Engineer: The target is a YtkA-like domain-containing protein from Methylobacterium: MPKSAPPMPPELKDYAFELLDPGTKSGEATLKVRLLDKRVEKPVADALVYAHRLDMAPDGMPTMTGKLKPEASPGPGIYAFRANLAMEGRWRLSLAAKVPGETGTVQDQLVLKAVE

The starting design is an 82-residue minibinder: NRREIVEELYRRLARRLGISVEEVKRIGRRHGISFRDLISQIEKNGGFDLGSMSSSEFTIFFKNLLRQAERMLRRALREERQ

Backbone model:
Amino acid sequence: MPKSAPPMPPELKDYAFELLDPGTKSGEATLKVRLLDKRVEKPVADALVYAHRLDMAPDGMPTMTGKLKPEASPGPGIYAFRANLAMEGRWRLSLAAKVPGETGTVQDQLVLKAVE
Amino acid sequence: NRREIVEELYRRLARRLGISVEEVKRIGRRHGISFRDLISQIEKNGGFDLGSMSSSEFTIFFKNLLRQAERMLRRALREERQ
């Protein structure tokens, strides 16, 4: 019995996100990330970026989530999201991107610390 | 239930601060600190219901909540001494 799945787009490994403010106050915050092409160490502008999950899994509370809403980019290669960090502690931000000229996607997870 | 969480929080705070539960409540009232409202705000902001947490997640949640509450009260007490 043949089994095949649709091809998944390849994960792009030459790109990475960088969290610009790895420590932020709990509560409502703007999270900013830079998308970098690691081969040339340059920001990637005009990517289609989305944040699809924010949770406290790093602190053992994966069901504690935070709301995410995209905001206007503050500059080239920088992508911003309004977030609610309901408690102090470590949070995981899960991100994906489509990069112009590439057929795959960037997938990344960043850890940030919400403080008082 | 939220009332029971708040009452346990008061008992634990009183023990940690070395004062009575009534004194913890009095400090809270003087400084506009409501742990019931804090919990409600966490639920609203986190988009979750406390009843959906597993026992292990709740234990971690309560420890974090207690740590935050203690810092709030100790800050309030320091401000009274100024």

Where do they meet?

Analyst: Mostly on target loops, where Met61, Met64 and Met87 form a hydrophobic patch, flanked by Thr63, Thr65 and the acidic Glu88 and Glu116. The binder uses its third and fourth helices and the loop between them. Every structure and outcome here is a prediction, with no binding measured.

Engineer: In the first round, do I42W, E57I and F61W together loosen the binder's hold?

Analyst: Yes, the predicted hold is far weaker, with no reliable pose. The binder's Ile42 and Phe61 originally rest against target Met64 and Met87, while its Glu57 hydrogen-bonds to target Thr63. Tryptophans may crowd the patch, and isoleucine cannot make those bonds, but the effects are inseparable here.

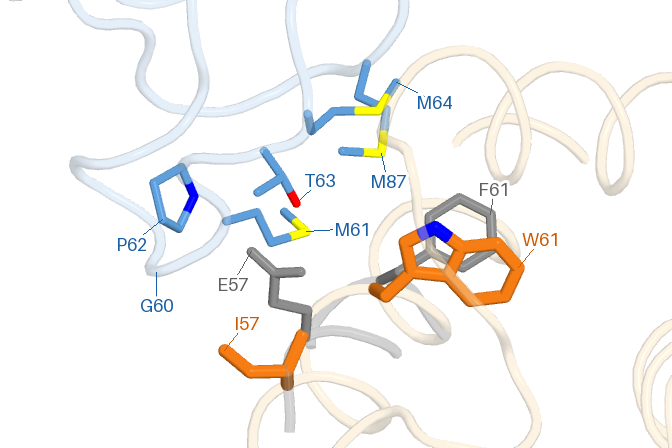
E57I and F61W near target Met61, Thr63, Met64 and Met87, with old side chains gray, new ones orange and target residues blue. Throughout, dashed lines are the polar contacts of just the one model drawn; a bond that most other predictions lack is treated as absent in the text.

Engineer: Summarise the binding consequence of F58Y, I60M and N64L.

Analyst: Enhanced predicted binding, making this the best design so far, on which the next round builds. In the fourth helix, Leu64 settles against target Asp59, which asparagine only grazed. Met60 keeps isoleucine's contact with target Met61 but loses Gly60, and position 58 makes no lasting contact either way. Added nonpolar packing may help, though no substitution is isolated.

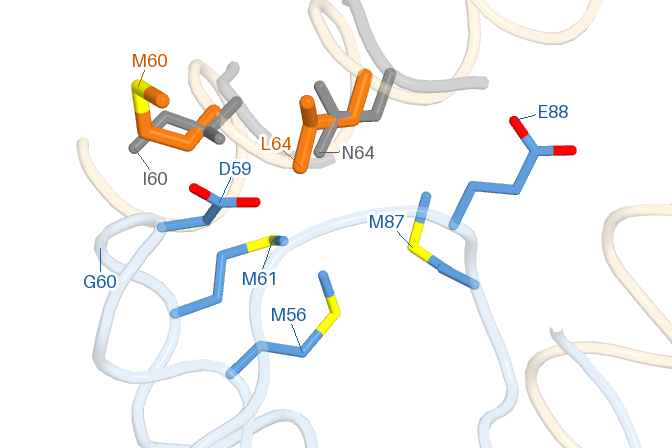
N64L and I60M near target Asp59, Gly60, Met61 and Met87.

Engineer: Is binding enhanced by G46D with F61L?

Analyst: No, it is predicted to fall sharply, leaving no trustworthy pose. The binder's Gly46 lies close to target Thr65 and Ala86, where aspartate may not fit. Leucine may also cover the target methionines less fully than Phe61. Either could be responsible.

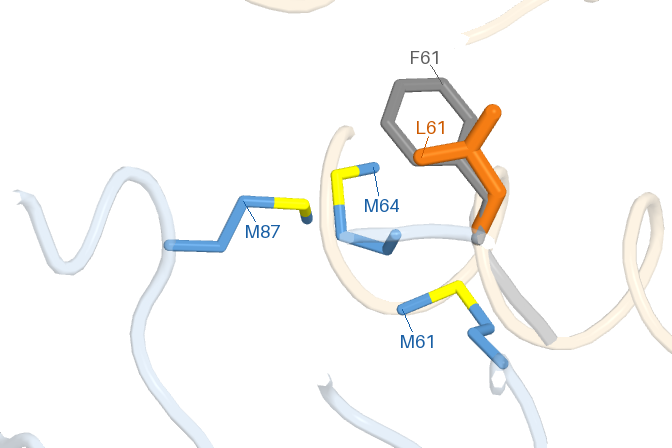
F61L beside target Met61, Met64 and Met87.

Engineer: Do N45K, F48L and E57K reduce the hold?

Analyst: Yes, the modelled hold drops greatly and the placement becomes uncertain. Beforehand, the binder's Asn45 touches target Asn84, Phe48 leans on Met64, and Glu57 bonds to Thr63's backbone and side chain. Lysine cannot accept hydrogen bonds as glutamate does, which is one possible cause.

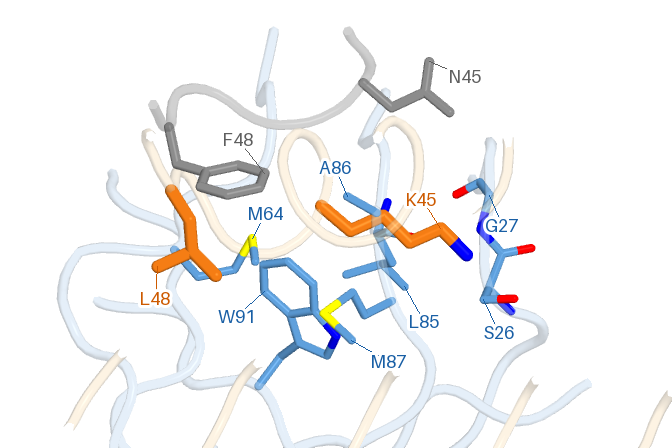
N45K and F48L overlaid on the earlier pose, near target Met64, Ala86 and Met87.

Engineer: What does I5F do to binding?

Analyst: Predicted binding improves, and this becomes the best design so far. Neither residue at this first-helix position contacts the target consistently, so contacts do not explain the gain.

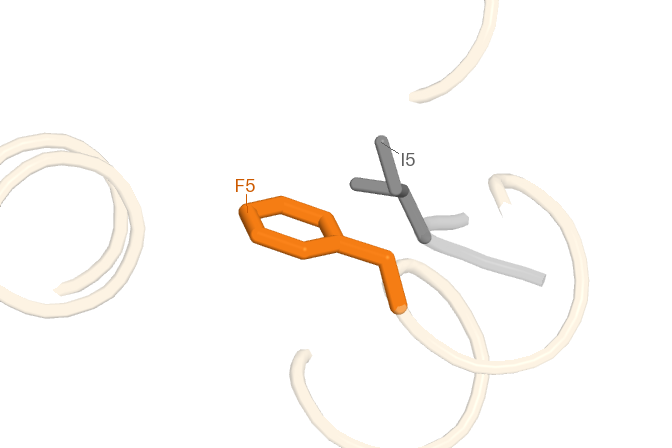
I5F, with no target residue near enough to draw.

Engineer: Do N1S and M53A enhance binding?

Analyst: Yes, in the prediction, and both join the best design so far. These binder loop positions have no persistent target contact before or after, leaving the reason unclear.

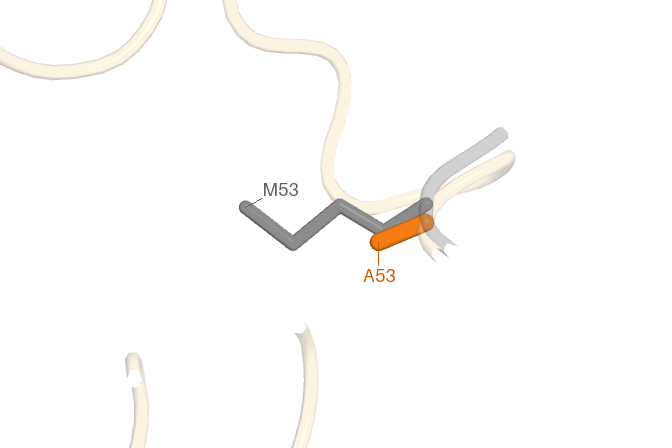
M53A, with no target residue within drawing range.

Engineer: Does Q68N weaken the hold?

Analyst: Yes, the computed hold is much weaker, so Gln68 stays. It lies against target Glu88; the shorter asparagine keeps that contact, bonds to Glu88's backbone and touches Met87. The binder's Phe48 and Leu64 also gain target Met61, and Arg67 pairs with Asp59. However, its Glu57 loses Met61 and Pro62, and Asn45 loses Ala86. This suggests a shifted fit whose gains do not repay its losses.

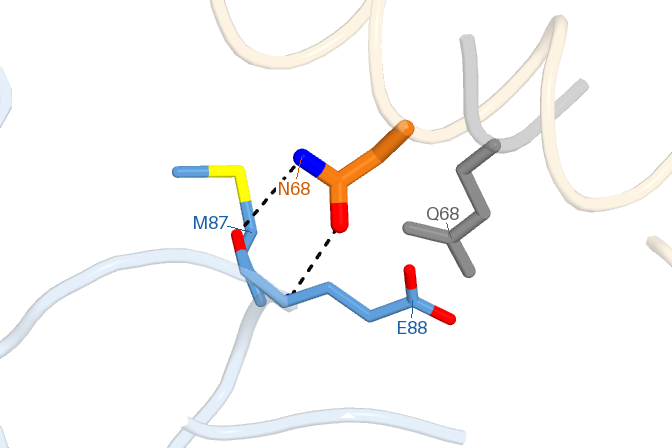
Q68N beside target Met87 and Glu88.

Engineer: Summarise the effect of F61E.

Analyst: Greatly reduced predicted binding, without a dependable pose. The binder's Phe61 touches target Met61, Met64 and Met87. Burying a charge among those nonpolar side chains is probably costly.

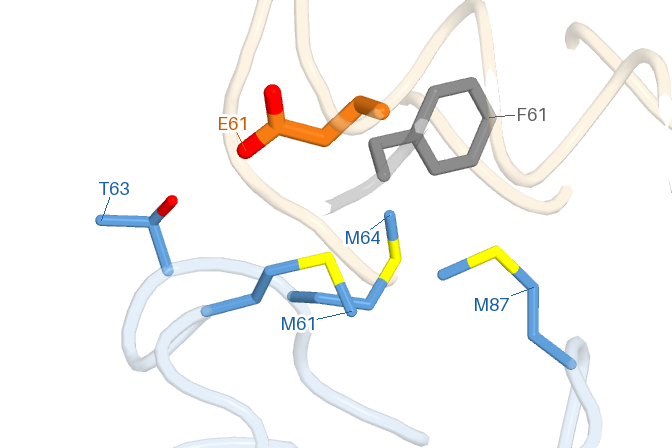
F61E near target Met61, Thr63, Met64 and Met87.

Engineer: Is binding enhanced by F48L alone?

Analyst: No, it is predicted to be much diminished. Leucine still meets target Met64, as phenylalanine does, so contacts alone do not explain it. The ring may suit methionine's sulfur better, or brace the binder's loop.

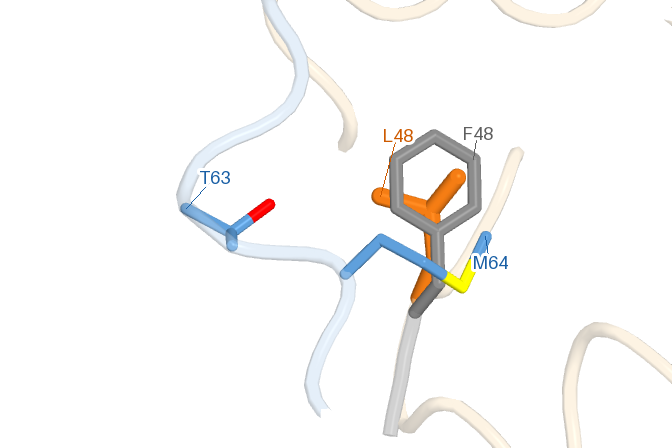
F48L beside target Thr63 and Met64.

Engineer: Do L64F, Q68N and R71Q loosen the hold?

Analyst: Yes, severely in the prediction, with no clear pose. They alter the binder's Leu64 against target Asp59 and Met87, Gln68 against Glu88, and Arg71's salt bridges to Glu88 and Glu116. Q68N already does badly alone, so the others' share is unknown.

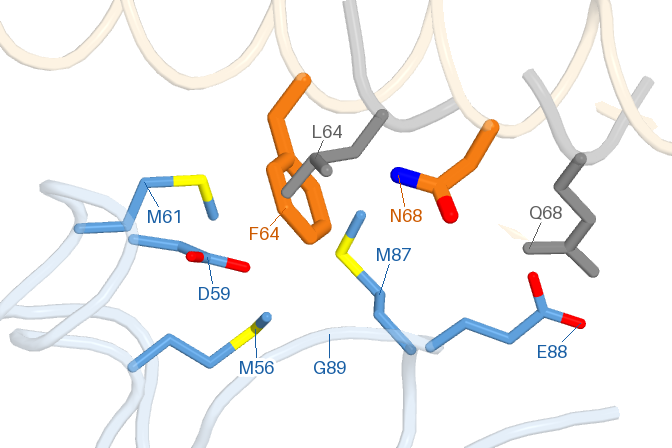
L64F and Q68N near target Asp59, Met87 and Glu88.

Engineer: What is the consequence of F61R?

Analyst: Far weaker predicted binding, and no reliable placement. As with glutamate, a charged group replaces the binder's ring among the target methionines. The patch seems to disfavor either charge.

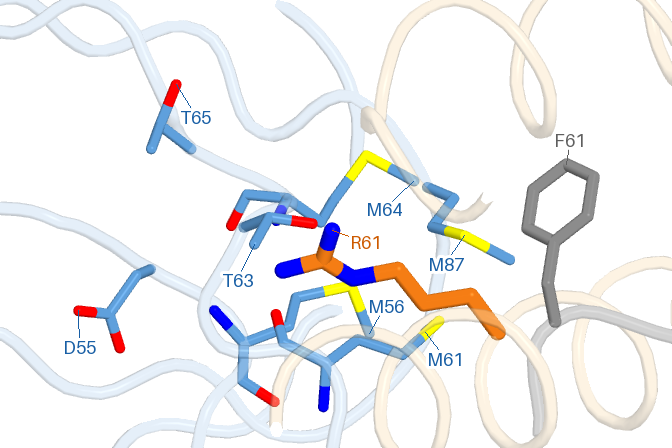
F61R overlaid on the earlier pose, near target Met61, Met64 and Met87.

Engineer: Does L64P enhance binding?

Analyst: No, modelled binding falls steeply and the pose is unresolved. Proline gives up the leucine side chain that reaches target Asp59 and Met87. Lacking a backbone amide hydrogen, it may also distort the binder's fourth helix.

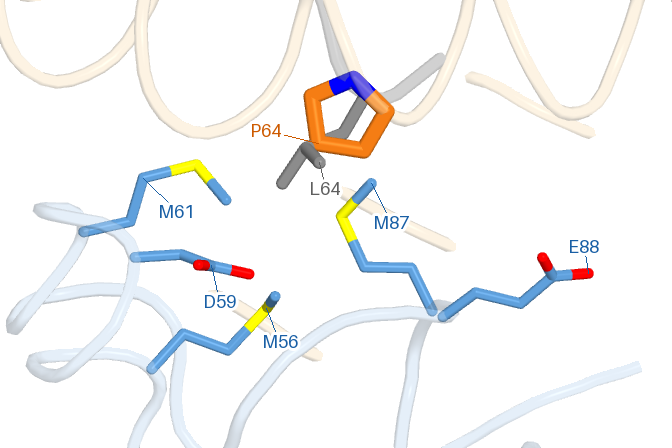
L64P overlaid on the earlier pose, near target Asp59 and Met87.

Engineer: Do F61W and R75K reduce the hold?

Analyst: Yes, the predicted hold is far poorer, with no convincing pose. The binder's Arg75 forms a salt bridge with target Glu116, and lysine keeps the charge with less reach. Tryptophan may be too bulky for Phe61's place among the methionines, but it is never tried alone.

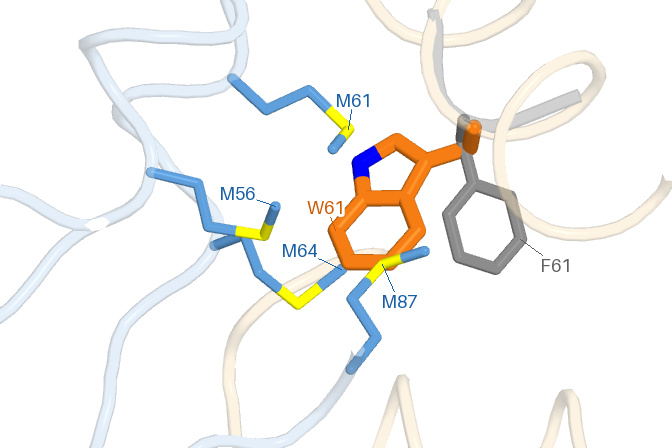
F61W overlaid on the earlier pose, near target Met61, Met64 and Met87.

Engineer: Summarise what R71M does.

Analyst: Reduced predicted binding, a clear loss though not a drastic one. The binder's Arg71 bridges to target Glu88 and Glu116, whereas neutral methionine keeps no stable contact. The lost charge pairing is the likely cause.

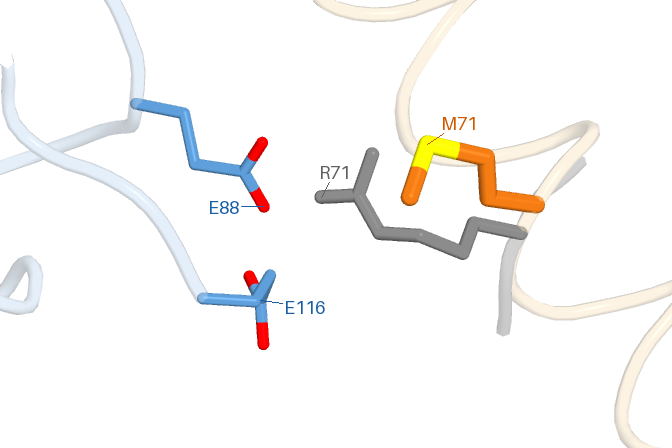
R71M near target Glu88 and Glu116.

Engineer: Is binding enhanced by G47I with Q68E?

Analyst: No, it is predicted to be far weaker, and the pose is uncertain. The binder's Gly47 just brushes target Thr63 and Thr65, and branched isoleucine could strain its loop. Glu68 would place a negative charge beside target Glu88. Either or both may matter.

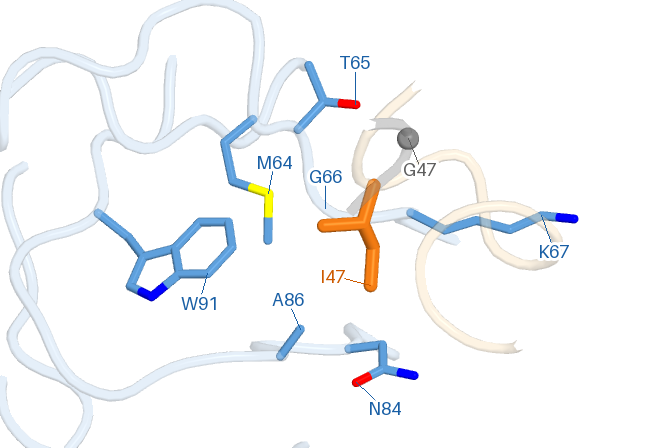
G47I near target Met64, Thr65 and Ala86.

Engineer: Do G46F, E57R and L64E weaken the hold?

Analyst: Yes, the computed hold falls greatly, with no credible pose. The binder's Gly46 bonds through its backbone to target Thr65, a close approach that a ring could block. Arginine cannot replace Glu57 as an acceptor for target Thr63, and Glu64 would face target Asp59. All three are plausible causes.

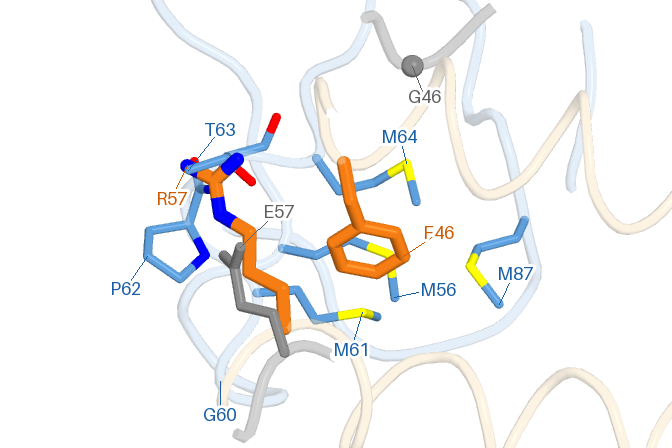
E57R and G46F overlaid on the earlier pose, near target Met61, Thr63 and Met64.

Engineer: What follows for binding from A53M and M60I?

Analyst: A large predicted reduction, with no dependable pose. The binder's Ala53 has no lasting target contact, while Met60 rests on target Met61. Both substitutions restore starting residues, and isoleucine originally touches Met61 too, so contacts do not explain the size of this loss.

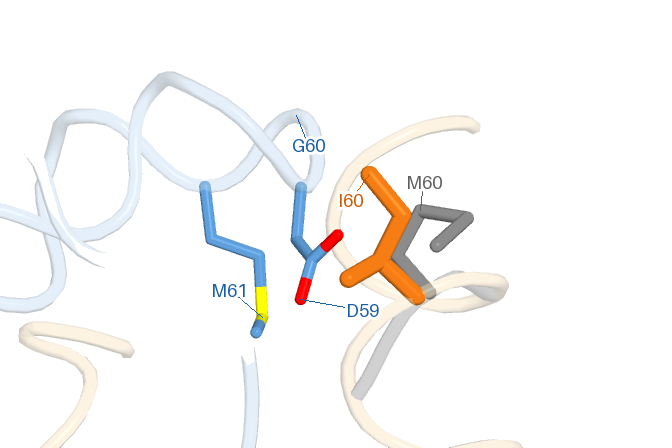
M60I overlaid on the earlier pose, near target Asp59, Gly60 and Met61.

Engineer: Which design is best overall?

Analyst: The one carrying N1S, I5F, M53A, F58Y, I60M and N64L. Its predicted binding is far better than the starting design's, and its interface is modelled with confidence.

Its sequence is: SRREFVEELYRRLARRLGISVEEVKRIGRRHGISFRDLISQIEKNGGFDLGSASSSEYTMFFKLLLRQAERMLRRALREERQ

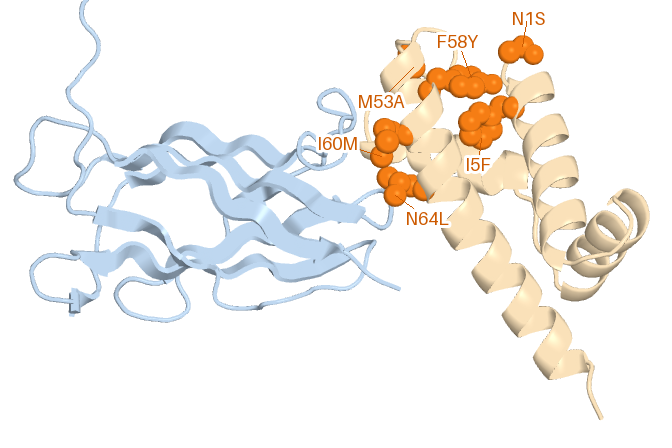
The final complex, with the target pale blue, the binder pale orange and side chains differing from the start as orange spheres.

Engineer: What does this target want from a binder?

Analyst: The predictions favor nonpolar cover for the target's Met61, Met64 and Met87, supplied by the binder's Ile42, Phe48, Met60, Phe61 and Leu64. Single substitutions support phenylalanine at 48 and 61 most directly.

Around that patch, they favor the binder's Gln68 against target Glu88, Arg71 paired with Glu88 and Glu116, and Arg75 with Glu116. The best design also keeps Asn45 against target Asn84 and Ala86, a small Gly46 bonding to Thr65, and an acceptor, Glu57, for Thr63. These three and Arg75 are only changed in combinations, so their individual importance is less certain.

The predictions disfavor charge at binder position 61, leucine at 48, proline at 64, shortening Gln68 to asparagine and neutralising Arg71. They also favor Phe5 and the Ser1 and Ala53 pair, so positions without target contacts deserve attention too.